User: What surface does this minibinder cover on eukaryotic translation initiation factor 3 subunit K from Aculeata?

Target: MAEAMRQTVAGMLKGIERYNPDHLATLEKYVEIQSRENAYDLEANLAVLKLYQLNPHRFNMDITCQILLKALTNLPHTDFVLCKCLLSERIMQESPINQIMYLGDILEQCDFQHFWDRVLSMSDLCDRIVGFQDSIRKFVCHVVGITFQTIDKSLLAQLLGGVDDPTLKHWVKKYGWKEESKSIIFIANQDENIKTKNITEKIDFENVAGLMAACL

Starting binder: SNYSPAFQRAVAVLREILENPGGDGAIRRQLYAEARRLIAQITDEEFEELIRTVRRIRREIIRRLAQ

Predicted structure:
Amino acid sequence: MAEAMRQTVAGMLKGIERYNPDHLATLEKYVEIQSRENAYDLEANLAVLKLYQLNPHRFNMDITCQILLKALTNLPHTDFVLCKCLLSERIMQESPINQIMYLGDILEQCDFQHFWDRVLSMSDLCDRIVGFQDSIRKFVCHVVGITFQTIDKSLLAQLLGGVDDPTLKHWVKKYGWKEESKSIIFIANQDENIKTKNITEKIDFENVAGLMAACL
Amino acid sequence: SNYSPAFQRAVAVLREILENPGGDGAIRRQLYAEARRLIAQITDEEFEELIRTVRRIRREIIRRLAQ
Repeated sequence: MAEAMRQTVAGMLKGIERYNPDHLATLEKYVEIQSRENAYDLEANLAVLKLYQLNPHRFNMDITCQILLKALTNLPHTDFVLCKCLLSERIMQESPINQIMYLGDILEQCDFQHFWDRVLSMSDLCDRIVGFQDSIRKFVCHVVGITFQTIDKSLLAQLLGGVDDPTLKHWVKKYGWKEESKSIIFIANQDENIKTKNITEKIDFENVAGLMAACL
Repeated sequence: SNYSPAFQRAVAVLREILENPGGDGAIRRQLYAEARRLIAQITDEEFEELIRTVRRIRREIIRRLAQ
């Protein structure tokens, strides 16, 4: 369904019809399909937010929350930043959008422990987004991969949301990392051209979140 | 080359936001408020170009960090 709708919406966003408010119901349905089928179309979603800006009486809180949460699933890309620029300060301060803004802030700081603690109280919002937690785990692995050469196994498990050993091994295998011992994961092959320069000091740093944010 | 001063300023503000992801919360709120005001002043065509420009900026930043 998502692929067929993507093609329909691409036609609707061409030329002079891009911001035609008559398309809004279809675009909103497409947002819901993205949430349920783990699909993602930033241009369509930004068009919805722009239509709300141009037609404030058509604003839909539930659709906006889904757009914002979907933008977080595409970190480290700029999608959430662009979404924020289309919302008024009043809307950004309203519940539940203000809770999503806070999630975005802590994810941008790579404060993953705080993220996982906070997301537990936001299940009503986040559970509507199929694949949300695993998308965030992909972002965690991206940051770990550019920050560390080796990482404590327990630290990695914490960064991934307190996952158990079978789940941790799944993510380690998915990214081609190696279990060196009971407590150490090797992140990168030093024989390859990799972007890990100046990262060997990862374990020695005082604030893990600050280190990871600096590497973004 | 026919982009308005509001567009040019919006690009600059968004670049600053992207360059400083862990920056001071009050400063970041001010930058977003400024970006929102500027985006309200640009044309639809300029907004479409802003999206493309911001994506290019983020790719540049990511490449710089990879070095």

Advisor: It covers a largely nonpolar patch around target T78, V81, L82, C85 and L86, bordered by charged R18, E89 and E108. All structures and binding changes here are computed, not measured.

User: Does the binder do better or worse with R to K at position 28, I to Q at 39 and R to M at 58?

Advisor: Worse; predicted binding drops. Originally, binder R28 pairs with target E108, I39 rests against target C85, and R58 hydrogen-bonds to the backbone of target P76. The mutant cannot be placed reliably, so the cause is unclear.

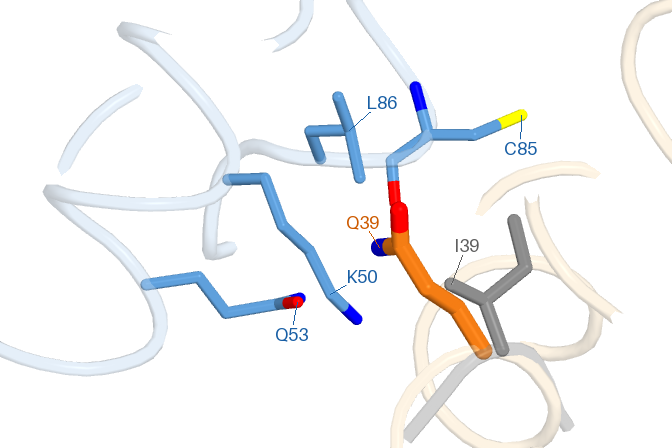
I to Q at position 39, overlaid on the earlier pose, with the old side chain gray, the new orange, and target K50, Q53, C85 and L86 blue. In every panel, a dashed line is a polar contact in that particular model; the discussion ignores those that don't recur across predictions.

User: Is affinity lost with I to Y at position 39, V to W at 54 and R to V at 55?

Advisor: Yes, a large loss is predicted. Binder I39 and V54 originally meet the nonpolar patch, while R55 only grazes the target. Two aromatic rings might crowd the interface, but no dependable pose emerges to show it.

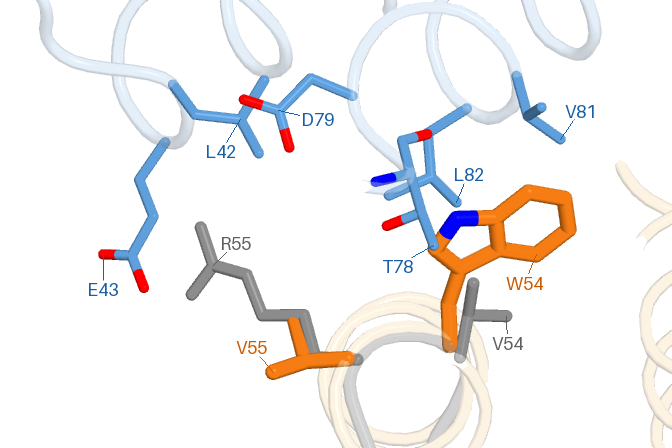
V to W at position 54 and R to V at 55, overlaid on the earlier pose near target T78, D79 and L82.

User: Does binding get worse or better with V to L at position 54 alone?

Advisor: Much better, the predictions say. On binder helix 3, L54 keeps valine's partners, target T78 and L82. Binder F47 gains target L46, I51 gains target L82, and D44 hydrogen-bonds to target Y19, though some packing on target R18 and L216 goes. Leucine's extra reach probably seats the helix better. This mutant becomes the baseline.

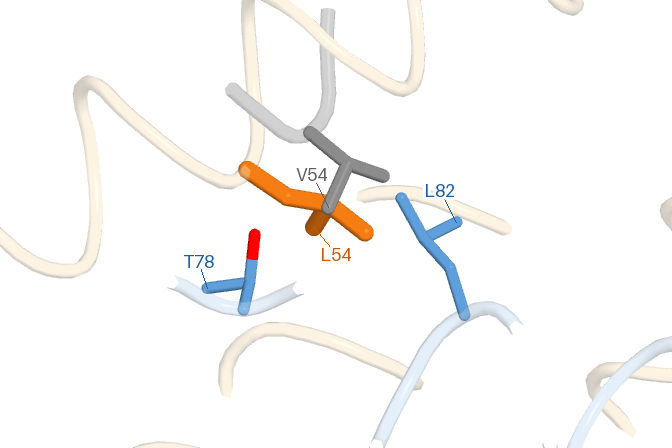
V to L at position 54, beside target T78 and L82.

User: Is binding lower or higher after L to F at position 14, F to I at 47 and L to Y at 54?

Advisor: Far lower, as modelled. The binder sits differently: positions 14, 47 and 54 leave the patch for target F205, K202 and, faintly, M212, respectively. Tyrosine may be too bulky at 54, like tryptophan, but neither is tested alone.

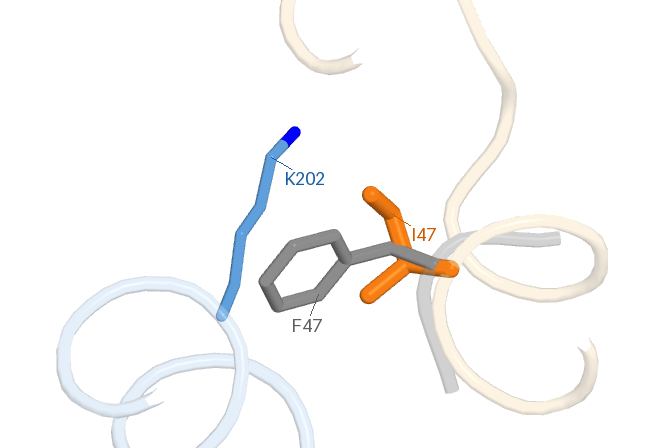
F to I at position 47 near target K202, with the old binder overlaid on the new pose.

User: Does R to D at position 36 give the target a stronger partner?

Advisor: No, a much weaker one is predicted, with no trustworthy pose. On binder helix 2, R36 hydrogen-bonds to the backbone of target K84 and L87, lies against C85 and forms a salt bridge with E89. Aspartate cannot donate those bonds and may repel that glutamate.

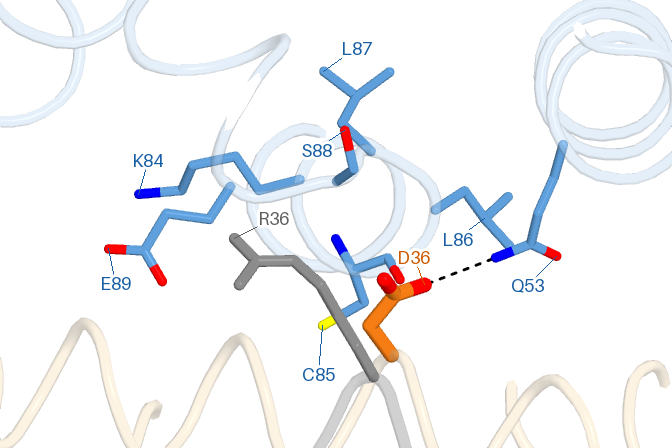
R to D at position 36, with target K84, C85, L87 and E89.

User: Which binds more tightly, the baseline or a mutant with P to R at position 21?

Advisor: The baseline, by a wide computed margin. The binder's loop residue P21 touches target E108 and A213, whereas arginine reaches target L216. The binder shifts, losing its hydrogen bond to target Y19 and F47's contact with target L46. Proline's rigidity may hold the loop in place.

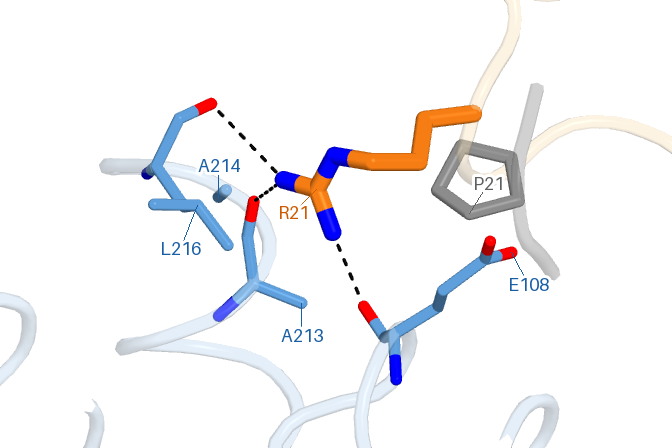
P to R at position 21, with target E108, A213 and L216.

User: Is the binder better or worse with P to A at position 21, A to S at 35 and R to M at 36?

Advisor: Worse; expected binding falls sharply. In a different pose, binder M36 meets target F205 and E206, abandoning arginine's hydrogen bonds and salt bridge. Binder A21 stays by target E108, and S35 has no lasting partner. No single edit can be blamed.

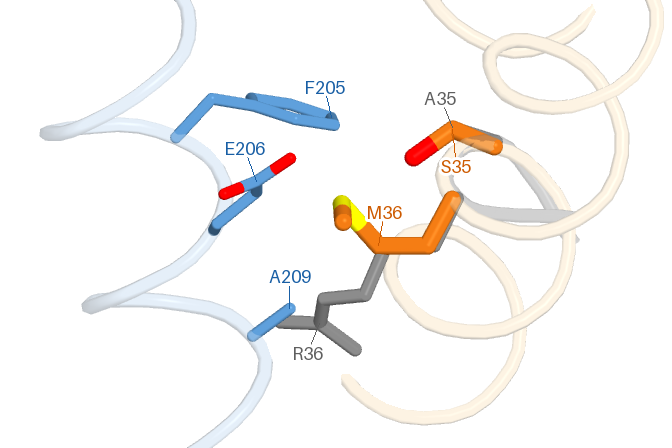
R to M at position 36 and A to S at 35 near target F205 and E206, with the old binder overlaid on the new pose.

User: Do R to W at position 28, R to M at 58 and A to K at 66 cost affinity?

Advisor: Yes, a great deal of predicted affinity. The pose shifts, and binder W28 loses the salt bridge to target E108. Binder M58 still touches target T78 but cannot make arginine's bond to the P76 backbone, while binder K66 finds no steady contact. Either polar loss could matter.

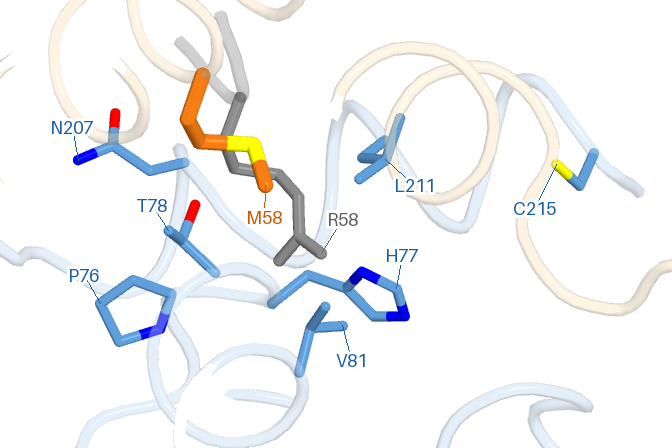
R to M at position 58, with target P76, H77 and T78.

User: Does binding get worse or better with I to Y at position 39, R to Y at 59 and I to H at 62?

Advisor: Most likely much worse, by prediction. In the baseline, binder I39 contacts target C85, I62 contacts target P76, and R59 brushes target H77. The mutant's placement is too uncertain for contacts to explain the drop.

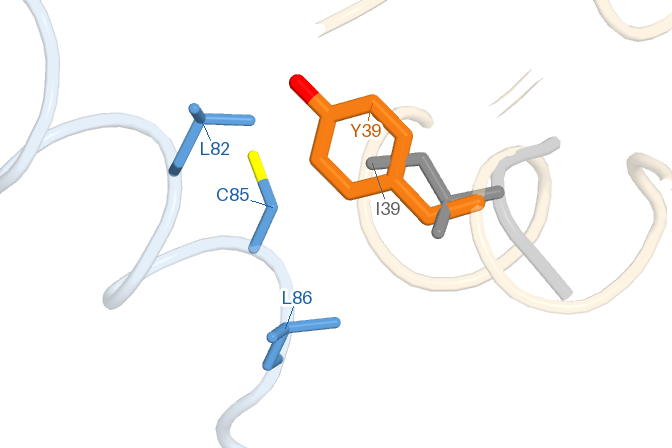
I to Y at position 39, overlaid on the earlier pose near target L82, C85 and L86.

User: Is binding lower or higher after I to V at position 39, R to I at 52 and L to A at 65?

Advisor: Higher, as computed. Binder V39 now only skims target C85, A65 keeps target C215 but releases A214, and position 52 has no steady partner before or after. Meanwhile, binder L14 gains target C85, and binder F47 and L50 gain target L82. Smaller side chains may let the core settle closer, though the credit cannot be divided. All three edits join L54 in the baseline.

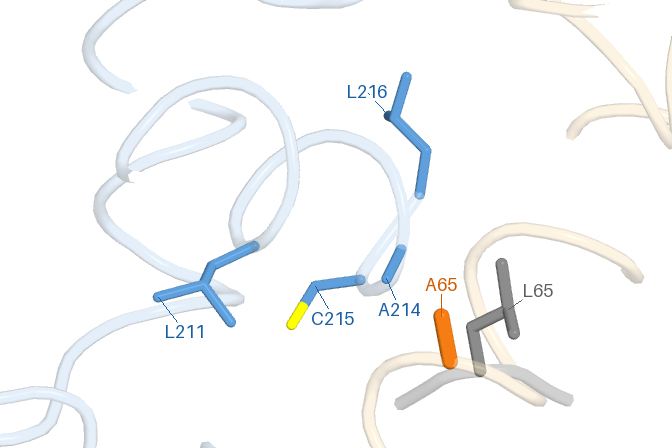
L to A at position 65, with target A214, C215 and L216.

User: Do R to F at position 36, E to V at 48 and R to T at 55 make a stronger partner?

Advisor: No, a far weaker one in the model. Binder F36 finds packing around target Q53 and L86 but loses the bond to the L87 backbone. The salt bridges from binder E48 to target R18 and binder R55 to target D79 vanish, and the pose shifts. The new packing apparently cannot compensate.

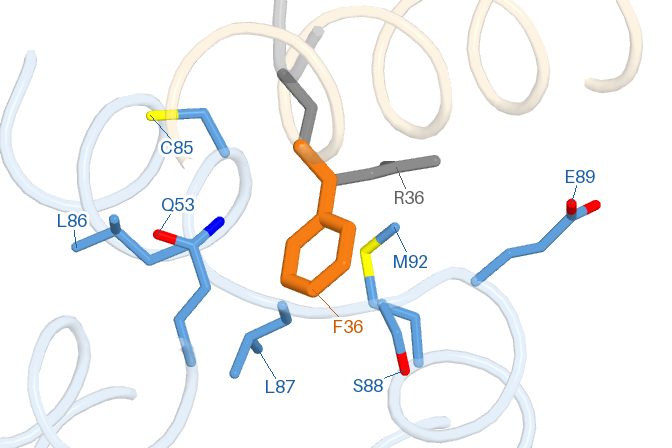
R to F at position 36, with target Q53, L86, L87 and S88.

User: Compare Y to L at position 32 with the baseline: which binds more tightly?

Advisor: The baseline is predicted to, by far. Binder Y32 lies against target V81 and K84; leucine keeps K84 but trades V81 for M92. Some packing on target K50, H77 and L216 also goes, although binder V39 gains target C85. The broad ring probably fits this spot better.

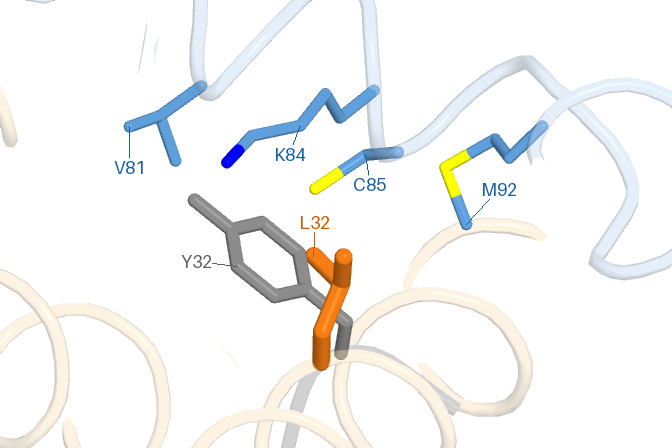
Y to L at position 32, with target V81, K84 and M92.

User: Is a mutant with R to E at position 36, I to L at 62 and Q to D at 67 better or worse?

Advisor: Worse; modelled binding drops steeply. Binder E36 still touches target C85 but loses the backbone bond to L87. Binder L62 keeps target L216 but loses P76, and position 67 stays marginal. Binder D44 and F47 also let go of target K50. This echoes aspartate at 36 without isolating the cause.

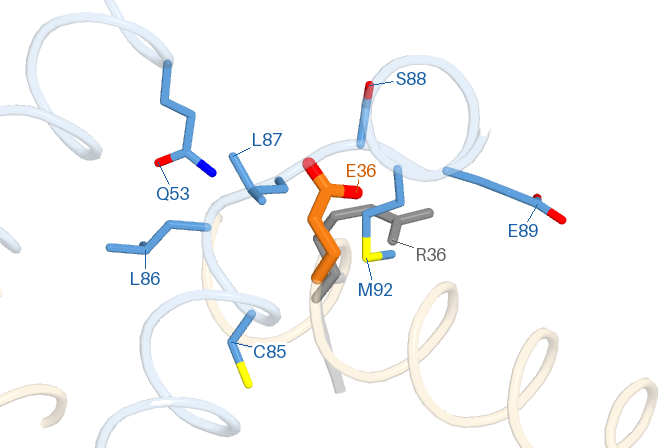
R to E at position 36, with target C85, L87, S88 and E89.

User: Is affinity lost with P to A at position 21, I to R at 51 and R to N at 58?

Advisor: Yes, the expected loss is large. Binder N58 preserves arginine's contacts, but A21 trades target E108 for A213. Binder R51 loses target L46, and the salt bridge to target R18 breaks. A charge may suit the nonpolar site at binder position 51 poorly, though the edits are confounded.

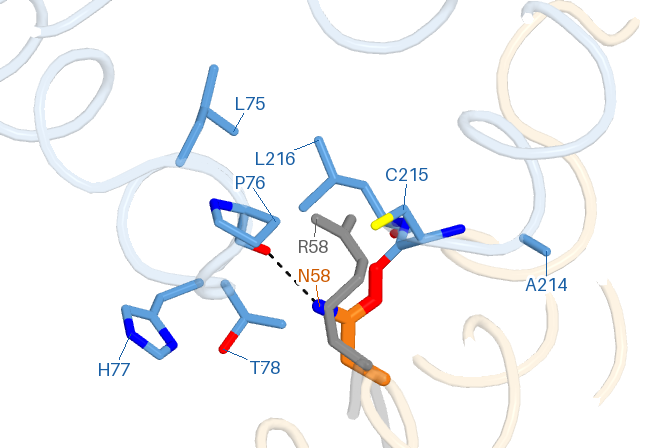
R to N at position 58, with target P76 and T78.

User: Does binding get worse or better with P to A at position 21 alone?

Advisor: Much worse, according to the prediction. Binder P21 rests on target E108, while alanine only brushes E108 and Q109. That modest change hardly explains the drop, so lost loop rigidity is plausible, as with arginine. This edit might also account for the earlier losses that include it.

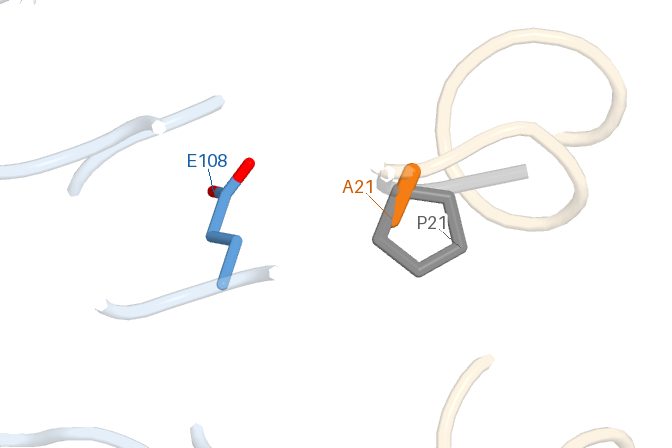
P to A at position 21, beside target E108.

User: Which design is best overall, and what does this target want?

Advisor: The best carries I to V at position 39, R to I at 52, V to L at 54 and L to A at 65. It is predicted to bind far better than the start.

Final binder: SNYSPAFQRAVAVLREILENPGGDGAIRRQLYAEARRLVAQITDEEFEELIITLRRIRREIIRRAAQ

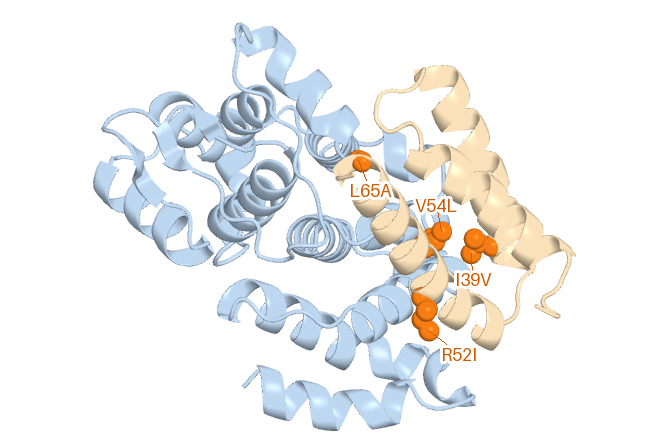
The final complex, with the target pale blue, the binder pale orange and side chains that differ from the start as orange spheres.

The predictions favor a nonpolar core of binder F47, L50, I51 and L54 around target L82, with L14 and L18 alongside. Single edits support leucine at 54, tyrosine at 32, proline at 21 and arginine at 36, which bonds to the target backbone. At the rim, binder D44, E48 and R55 pair with target K50, R18 and D79, and binder R58 bonds to target P76, though none is tested alone. Smaller side chains at 39 and 65 are favored only as a package with I52.

The predictions argue against replacing binder P21, putting leucine at 32 or an acid at 36 and, less certainly, against aromatic bulk at 39 or 54.